The target is the RNase III domain of Ribonuclease 3 from Borreliella afzelii, a member of an enzyme family that cuts double-stranded RNA. The site is a largely helical, hydrophobic surface with polar and charged residues around it.

Target sequence: LSEFLENLSIDFNNFDLLNTALSHSSYSNELDQKSDNNERLEFLGDSVLNLIITDHLYKTYPNKSEGELSKARSYIVSEDSLSSIAREIDLGSYILLGRGEESNDGRNKKGILADAIEAFVGAIYLDSG

Starting design, a minibinder of 82 residues: SEEEERRRRRLRRMEMIQEILILFARPALKQFKKEADELIEMTDDEEEKEEIREAKDEGTEAMEEEIENMERILEKLKRLLQ

Predicted complex (target, then binder):
């Protein structure tokens, strides 16, 4: 996991946050006590990502209309785009899945990968202070 | 001091923004090049292929320059936060 972060040039201090971001609900549901899963981090990460991408698009393309910027943002943060990014950085290898989800090839599912990338963004945000 | 703490919080926010932007930029460049190559392969007209290659090369250079700028900015921010 440390090597993964080094390859991305991401400084990370709170590894409990990172583990929560990587914990799919199927994994936490199999534990004796309910542990945190990545759903709340995904919720937060969605907002963080949209803000950062919107700010970047606004500054980079001052001559584009609101409609054009909104369309570009939707494309960048789409499930297809997020899952593709997760695959490129090999995030799926670190996702914690329950046995049933693992058997159904869950770590390669677009939805699970996309949710994990958003949760990862949420964790980066919280870890930054 | 309270002013120094405000300064550090801004620096950390800037660092976090750059980290997230770079995270998305590198795979986006790879995907852009892949889609350009697939489009070239699907195209029969040799003149149109060359136009696509030129667009691919120009887009790649622009995206690489932007990524290099982001990386340079991130390095400066990390040094300022030491």
């Amino acid at each position: 996991l440390s090597e993964f972060l080094e390859n991305l040039s991401i400084d990370f201090n709170n590894f409990d946050l990172l583990n929560t971001a990587l914990s799919h609900s199927s994994y936490s549901n199999e534990l004796d006590q309910k542990s945190d899963n990545n759903e709340r981090l995904e919720f937060l990460g969605d907002s963080v990502l949209n803000l950062i991408i919107t700010d970047h698009l606004y500054k980079t393309y001052p001559n584009k209309s609101e409609g054009e910027l909104s369309k570009a943002r939707s494309y960048i943060v789409s499930e297809d785009s997020l899952s593709s990014i997760a695959r490129e950085i090999d995030l799926g290898s670190y996702i914690l899945l329950g046995r049933g989800e693992e058997s159904n090839d869950g770590r390669n599912k677009k939805g699970i990968l996309a949710d994990a990338i958003e949760a990862f963004v949420g964790a980066i945000y919280l870890d930054s202070g | 001091s309270e002013e120094e703490e405000r300064r550090r919080r801004r620096l950390r926010r800037m660092e976090m923004i750059q980290e997230i932007l770079i995270l998305f930029a590198r795979p986006a460049l790879k995907q852009f090049k892949k889609e350009a190559d697939e489009l070239i392969e699907m195209t029969d007209d040799e003149e149109e292929k060359e136009e696509i290659r030129e667009a691919k090369d120009e887009g790649t250079e622009a995206m690489e320059e932007e990524i290099e700028n982001m990386e340079r900015i991130l390095e400066k921010l990390k040094r300022l936060l030491q």

All structures and binding outcomes here are computer predictions, not measurements.

The binder's first helix supplies most of the starting interface, laying Met16, Ile17, Ile20, Leu21, Leu23 and Phe24 against target residues that include Leu49, Ile52, Ile85, Phe120 and Ile124. Its second helix adds polar contacts with the target's His56 and Asp11. Each trial mutates the current lead, initially the starting design, and is compared with it.

## Trial 1: position 28

Ala28→Leu is predicted to strengthen binding. Alanine at this first-helix position has no steady target contact, whereas leucine reaches the target's Ile76, probably burying more hydrophobic surface. The binder's Glu35 also gains a hydrogen bond to target Tyr75. This design becomes the current lead.

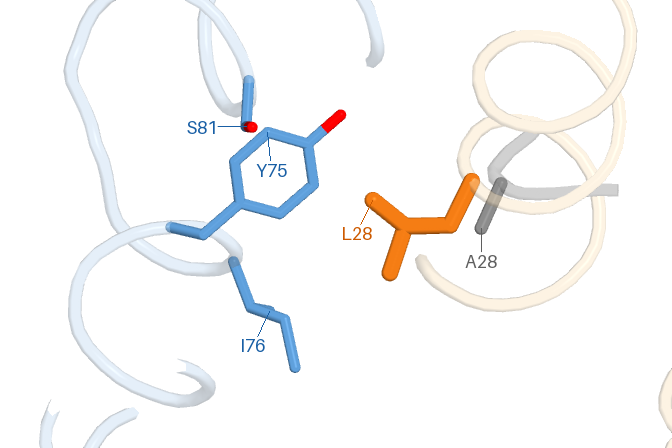
Ala28→Leu near target Tyr75, Ile76 and Ser81, with the old side chain gray, the new one orange and target residues blue. Throughout, dashed lines are the polar contacts of just the one model drawn; a bond that most other predictions lack is treated as absent in the text.

## Trial 2: positions 19, 27 and 78

The calculation disfavors Glu19→Met/Pro27→Ala/Lys78→Arg. Methionine still touches target Ile10 and removes a like-charge pairing with Asp11, but it cannot make glutamate's hydrogen bond to the Asp11 backbone. Ala27 keeps target Ile85 and loses Glu88, while Arg78 lacks lysine's salt bridge to Asp11. Any of these losses could contribute, and the lead is unchanged.

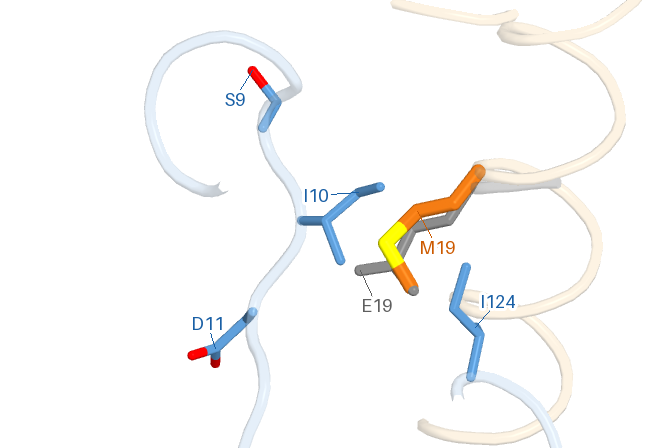
Glu19→Met beside target Ser9, Ile10, Asp11 and Ile124.

## Trial 3: position 23

Leu23→Ala is predicted to weaken binding sharply. In the lead, this leucine sits against the target's Leu8, Ile89 and Phe120; with alanine, the model cannot place the binder reliably. A methyl group is presumably too small to fill that hydrophobic space, so leucine stays.

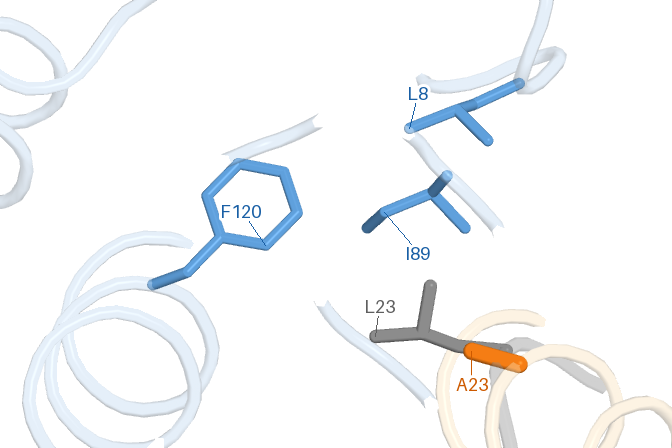
Leu23→Ala with target Leu8, Ile89 and Phe120.

## Trial 4: position 66

Glu66→Asp leaves predicted binding about the same. The shorter acid on the second helix still hydrogen-bonds to target His56, which the binder's Met70 now also contacts. Either chain length seems to serve here, and the lead keeps glutamate.

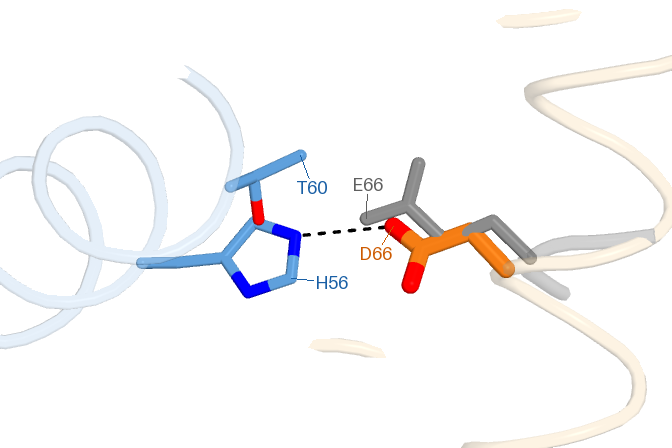
Glu66→Asp near target His56 and Thr60.

## Trial 5: positions 20, 23 and 24

Ile20→Leu/Leu23→Tyr/Phe24→Ile is strongly disfavored and is set aside. In the lead, Ile20 meets target Ile52, Val121 and Ile124, Leu23 meets Leu8, Ile89 and Phe120, and Phe24 meets Leu49, Leu82 and Ile85. The mutant has no dependable modelled pose. Its side chains remain largely nonpolar, suggesting that shape matters in this central patch, though no single mutation can be blamed.

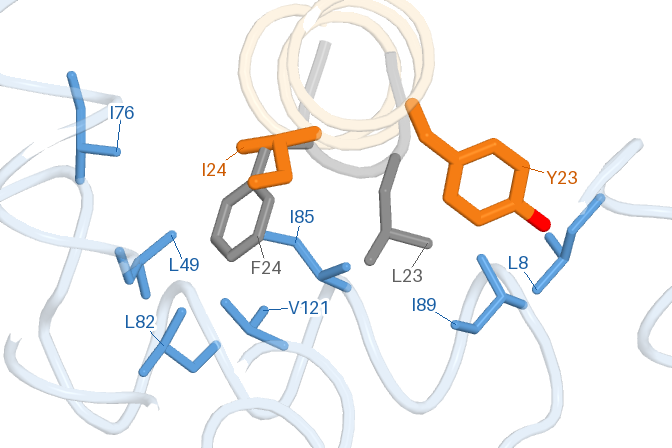
Leu23→Tyr and Phe24→Ile among target Leu8, Leu49, Leu82, Ile85 and Ile89.

## Trial 6: position 14

Met14→Glu is favored by the calculation and is carried forward. Neither side chain has a steady target contact, so the interface does not explain the gain. Glutamate might suit the arginine-rich stretch of the binder's own first helix, but that is conjecture.

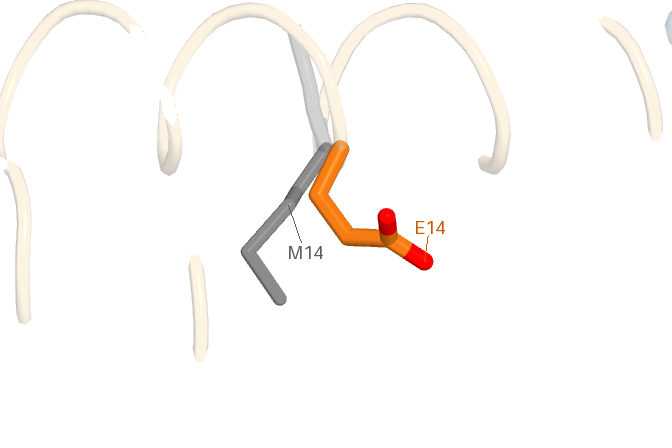
Met14→Glu, with no target residue close enough to be drawn.

## Trial 7: positions 15, 19 and 24

Glu15→Lys/Glu19→Tyr/Phe24→Trp is predicted to weaken binding. Lys15 turns a like-charge pairing with target Asp11 into a salt bridge. Tyr19 spreads over target Leu8, Ile10 and Ile124, and Trp24 adds contact with Ile76, including a backbone hydrogen bond.

However, the hydrogen bond from position 19 to the Asp11 backbone disappears. The binder's Ile20 also loses target Ile124, and its Leu23 loses Leu8 and Phe120. The larger rings may gain their contacts at their neighbors' expense. The lead stands.

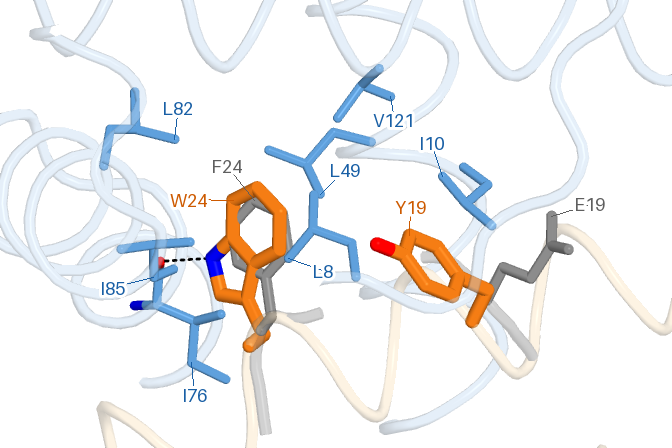
Phe24→Trp and Glu19→Tyr with target Leu8, Ile10, Leu49, Ile76, Leu82 and Ile85.

## Trial 8: position 74

Predicted binding weakens with Leu74→Thr, which is not kept. This second-helix leucine only grazes target Ser9, and threonine has no steady contact. The binder's Glu19 also loses its hydrogen bond to the target's Asp11 backbone, so leucine may act indirectly, supporting the binder's geometry beside that loop.

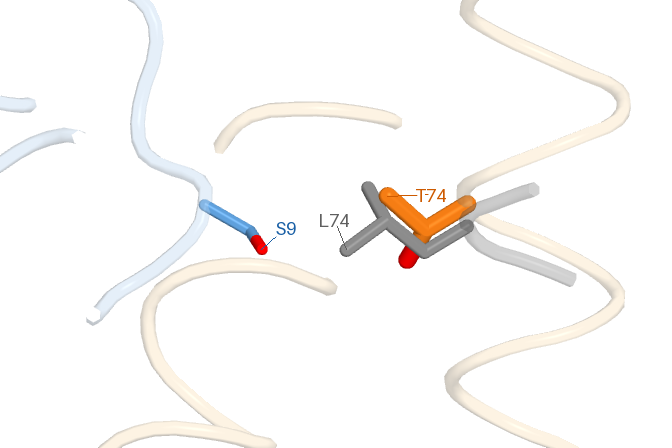
Leu74→Thr near target Ser9.

## Trial 9: positions 19, 20 and 70

The calculation strongly disfavors Glu19→Asp/Ile20→Ser/Met70→Lys. Asp19 holds neither target Ile10 nor the Asp11 backbone, and Ser20 keeps Ile52 but loses Ile124. The binder shifts, and position 70, formerly brushing target His56, forms a salt bridge with Glu88. The binder's Leu23 also leaves target Leu8. A shorter acid and a small polar residue in the hydrophobic patch plausibly loosen the original fit. None of the mutations is retained.

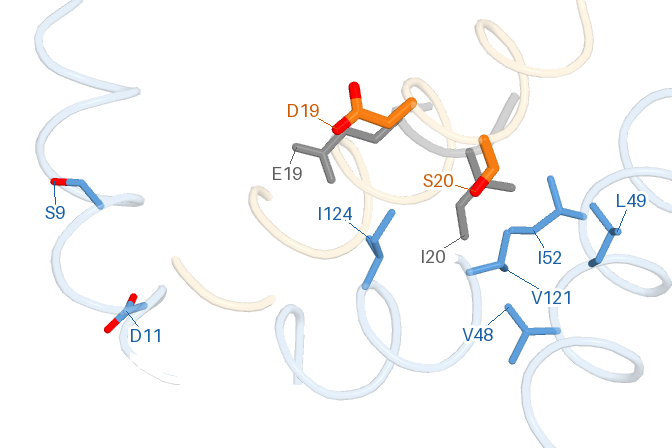
Ile20→Ser and Glu19→Asp near target Asp11, Ile52, Val121 and Ile124.

## Trial 10: position 82

The calculation is essentially indifferent to Gln82→Ala. This is the binder's last residue, and neither version makes steady contact with the target. The lead keeps glutamine.

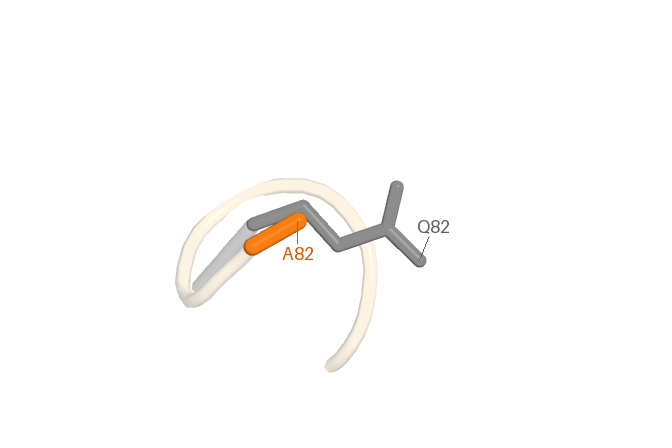
Gln82→Ala, with no target residue near enough to show.

## Trial 11: positions 3, 19 and 70

Glu3→Ser/Glu19→Gln/Met70→Trp is predicted to weaken binding. Position 3 stays clear of the target. Trp70 rests against target His56 more fully than methionine does, and the binder's Arg12 gains a hydrogen bond to the target's Ser128 backbone. Gln19 keeps Ile10 but misses the Asp11 backbone in this model. That loss may outweigh the gains, although the mutations are not separated. The lead is unchanged.

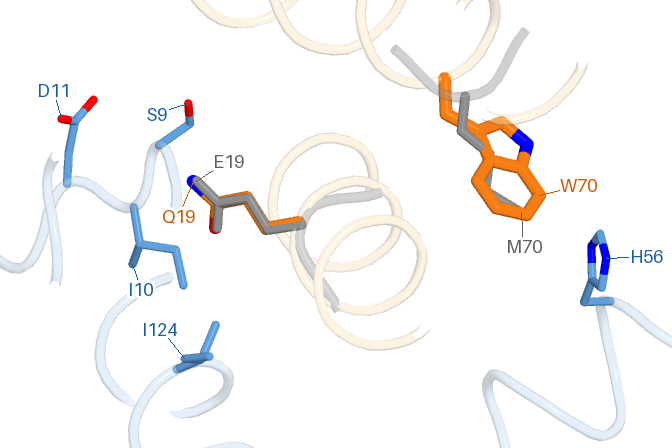
Glu19→Gln and Met70→Trp with target Ile10, Asp11 and His56.

## Trial 12: positions 31, 62 and 78

Gln31→Ile/Ala62→Glu/Lys78→Arg is predicted to strengthen binding. Where glutamine only skims target Tyr75 and Ser84, Ile31 settles against Ser84, Ile85 and Glu88. Glu62 comes just within reach of target Tyr61. Arg78 keeps the hydrogen bond to the Ser9 backbone, though not the Asp11 salt bridge in this model.

Nearby, the binder's Pro27 takes over contact with target Ile89 from Leu23, and Lys34 replaces Lys30 as the partner of target Glu88. Extended nonpolar packing at position 31 is a plausible source of the gain, but it is not tested alone. All three mutations enter the current lead.

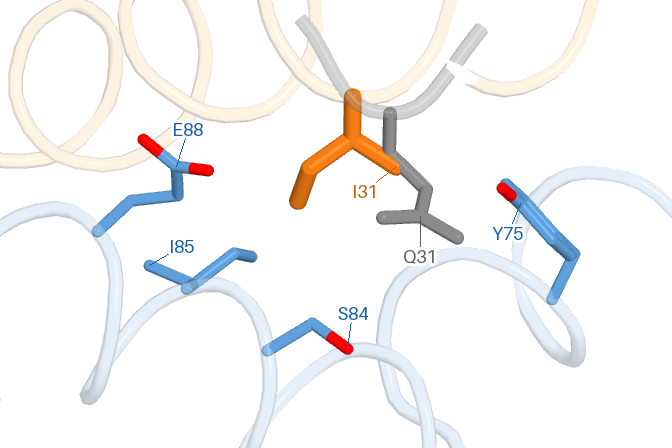
Gln31→Ile against target Tyr75, Ser84, Ile85 and Glu88.

## Trial 13: position 21

Leu21→Phe brings a large predicted weakening of binding. The ring touches the same target residues as leucine, Ile52 and His56, while further along the helix the binder's Ile31 loses target Ile85. So small a change in contacts hardly explains the drop; the rigid ring may alter how the helix sits. Leucine stays.

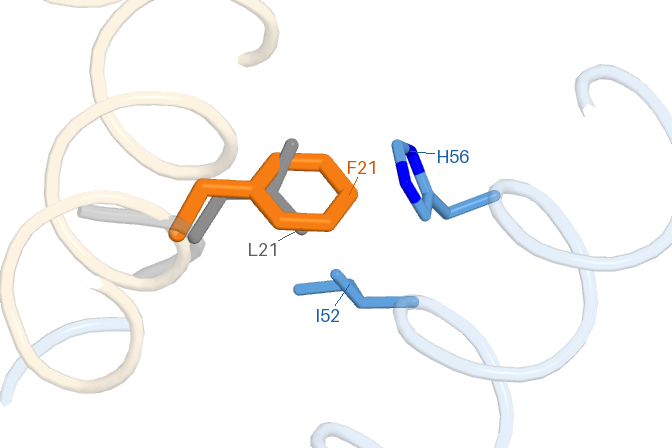
Leu21→Phe beside target Ile52 and His56.

## Trial 14: positions 12, 31 and 66

Arg12→Pro/Ile31→Phe/Glu66→Asp is heavily disfavored and is dropped. The binder moves, and Phe31 lies against target Tyr61, Lys64, Ala72, Tyr75 and Ile76, away from isoleucine's site. Pro12 loses arginine's faint contacts around target Ser128, and Asp66 lacks the hydrogen bond that Glu66 now makes to Tyr61. The binder's Glu19 also lets go of the target's Asp11 backbone. Proline can disrupt a helix and phenylalanine may be too bulky at position 31, so either could drive the shift.

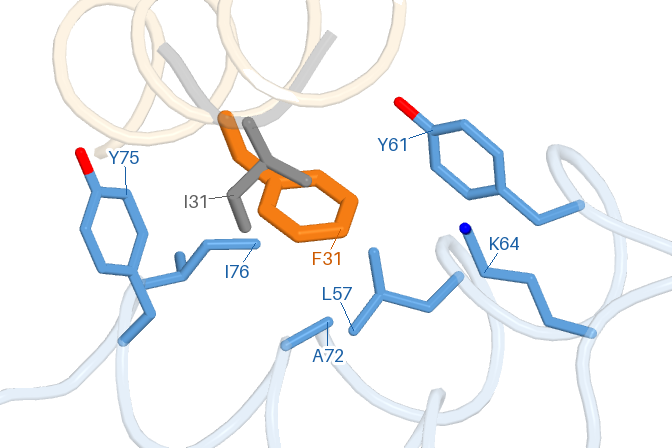
Ile31→Phe, with the old binder laid onto the new pose, near target Tyr61, Lys64, Ala72, Tyr75 and Ile76.

## Trial 15: positions 13, 19 and 27

With Arg13→Met/Glu19→Gln/Pro27→Ala, predicted binding is little changed. Met13 lies against target Tyr125 as arginine does. Ala27 loses target Ile89, but the binder's Leu23 picks it up, and Arg26 gains a hydrogen bond to target Ser9. Unlike in trial 11, Gln19 keeps both Ile10 and the Asp11 backbone hydrogen bond, suggesting that this bond matters more than the charge. The lead stays as it is.

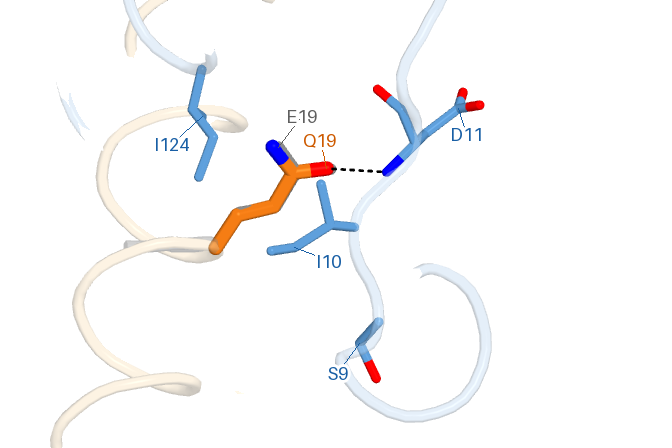
Glu19→Gln beside target Ser9, Ile10, Asp11 and Ile124.

## Trial 16: positions 27, 28 and 62

Pro27→Val/Leu28→Ile/Glu62→Lys is predicted to weaken binding considerably. Val27 loses target Ile89, Ile28 gives up Ile85 and only brushes Ile76, and Lys62 loses the light contact with Tyr61. The binder's Ile31 also comes away from target Ile85. Valine and isoleucine branch close to the backbone, which may spoil this stretch's fit, though their effects cannot be separated from the charge reversal. The lead stands.

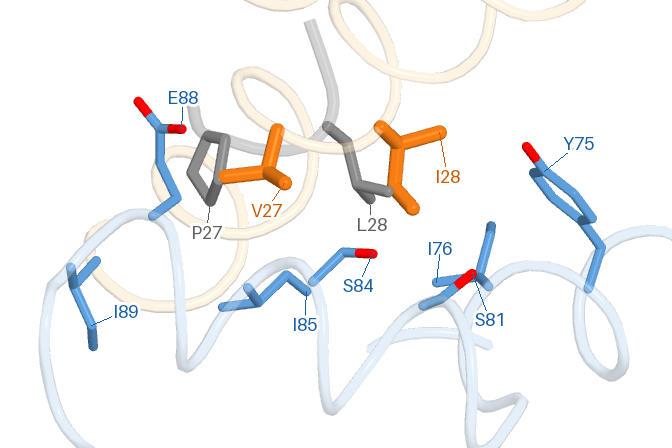
Pro27→Val and Leu28→Ile with target Ile76, Ile85, Glu88 and Ile89.

## Trial 17: positions 17, 19 and 21

Ile17→Asn/Glu19→Ile/Leu21→Val is strongly disfavored by the calculation. Asn17 still touches target Ile52, but the shorter Val21 loses it and keeps only His56. Ile19 retains target Ile10 but has no polar group to offer the Asp11 backbone. Thinner packing and the missing hydrogen bond probably both contribute, and nothing is carried forward.

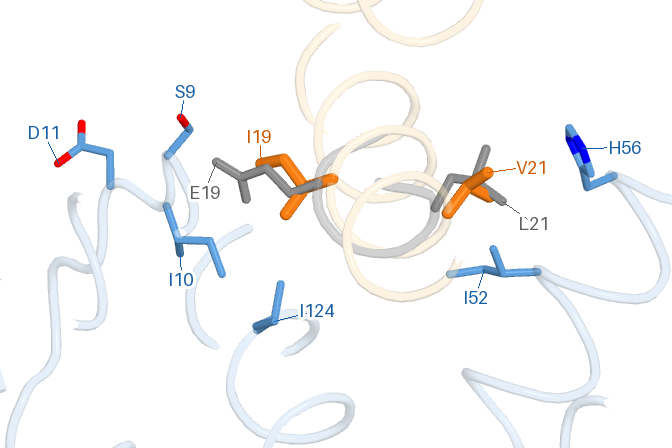
Glu19→Ile and Leu21→Val near target Ile10, Asp11, Ile52 and His56.

## Trial 18: position 19

Glu19→Ala is predicted to weaken binding. Alanine reaches neither target Ile10 nor the Asp11 backbone, and the binder shifts: its Ile20 loses target Ile124, and its Leu23 moves from Leu8 toward Ile85 and Ile89. This single mutation supports the inference that glutamate helps hold the helix in register against the loop. Glutamate stays.

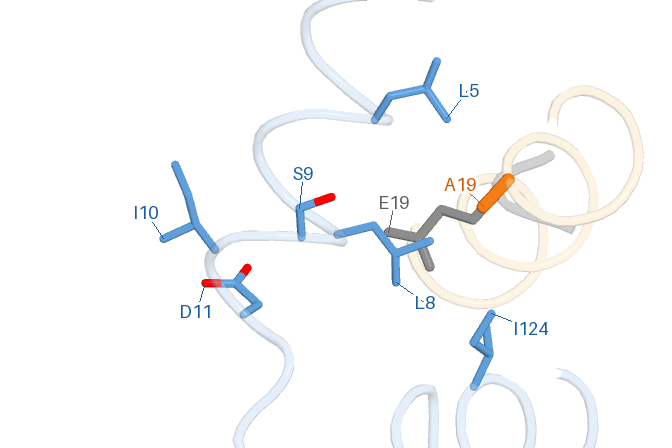
Glu19→Ala with target Leu8, Ile10, Asp11 and Ile124.

## Trial 19: positions 17, 20 and 24

The calculation favors Ile17→Glu/Ile20→Val/Phe24→Met. Glu17 still meets target Ile52, presumably through its methylene groups. Val20 keeps Ile52 and trades Ile124 for Val121. Met24 retains target Leu49, Leu82 and Ile85 while giving up Ile117 and Val121, and the binder's Met16 gains Ile52. A smaller valine and a flexible methionine may let the helix seat more closely, but the contacts do not settle which mutation helps. All three are kept.

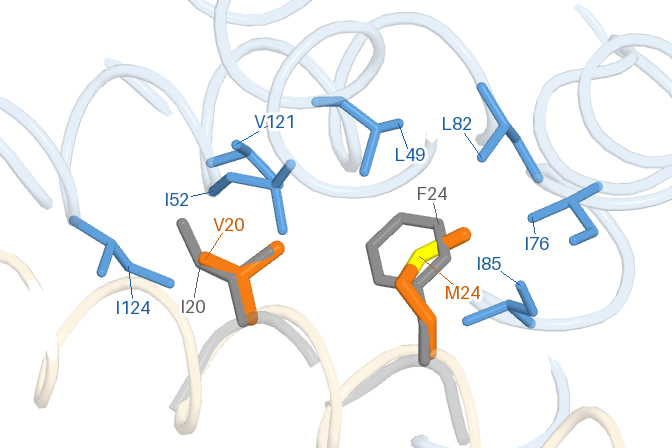
Phe24→Met and Ile20→Val among target Leu49, Ile52, Leu82, Ile85, Val121 and Ile124.

## The final design

The best design is the product of trial 19, which also carries the mutations from trials 1, 6 and 12. It is predicted to bind far more strongly than the starting design, and its interface is modelled with confidence.

Final sequence: SEEEERRRRRLRREEMEQEVLILMARPLLKIFKKEADELIEMTDDEEEKEEIREAKDEGTEEMEEEIENMERILEKLRRLLQ

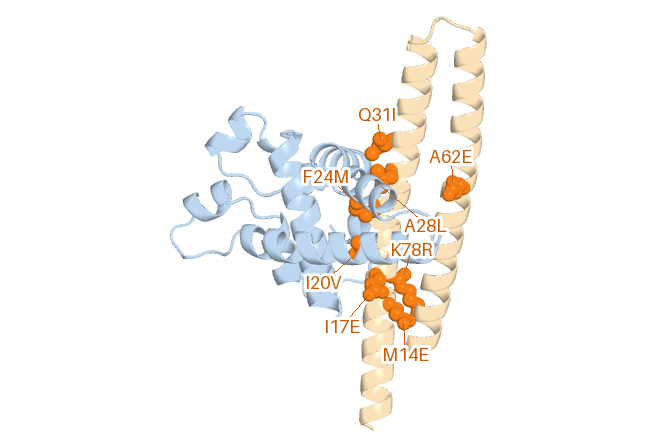
The whole final complex, with the target pale blue, the binder pale orange and side chains that differ from the start as orange spheres.

## What this target wants

The predictions favor a helix with a continuous, well-fitted nonpolar face. The binder's Leu23 meets target Leu8 and Phe120, and Leu21 meets Ile52 and His56; both positions appear sensitive to size. Met16, Val20 and Met24 cover the central patch around target Leu49, Ile52, Leu82, Val121 and Ile124. Leu28 extends the face to target Ile76, while Pro27 and Ile31 lie along Ile85 and Glu88.

At binder position 19, the predictions favor a long polar side chain that hydrogen-bonds to the target's Asp11 backbone: glutamate, or glutamine when it keeps that bond. In the final model, the rim pairs binder Lys34 with target Glu88, Glu35 with Tyr75, Glu62 and Glu66 with Tyr61, and Arg78 with Ser9 and Asp11, though their individual value is not established. Away from the interface, Glu14 is favored over methionine, and Leu74 at the edge is favored over threonine.

The clearest things to avoid are alanine at binder positions 19 and 23 and phenylalanine at 21. Combinations that put larger rings at 23, 24 or 31, serine at 20, proline at 12, or valine and isoleucine at 27 and 28 are also disfavored. Extra contacts or a new salt bridge do not improve predicted binding in the designs where the central packing is disturbed.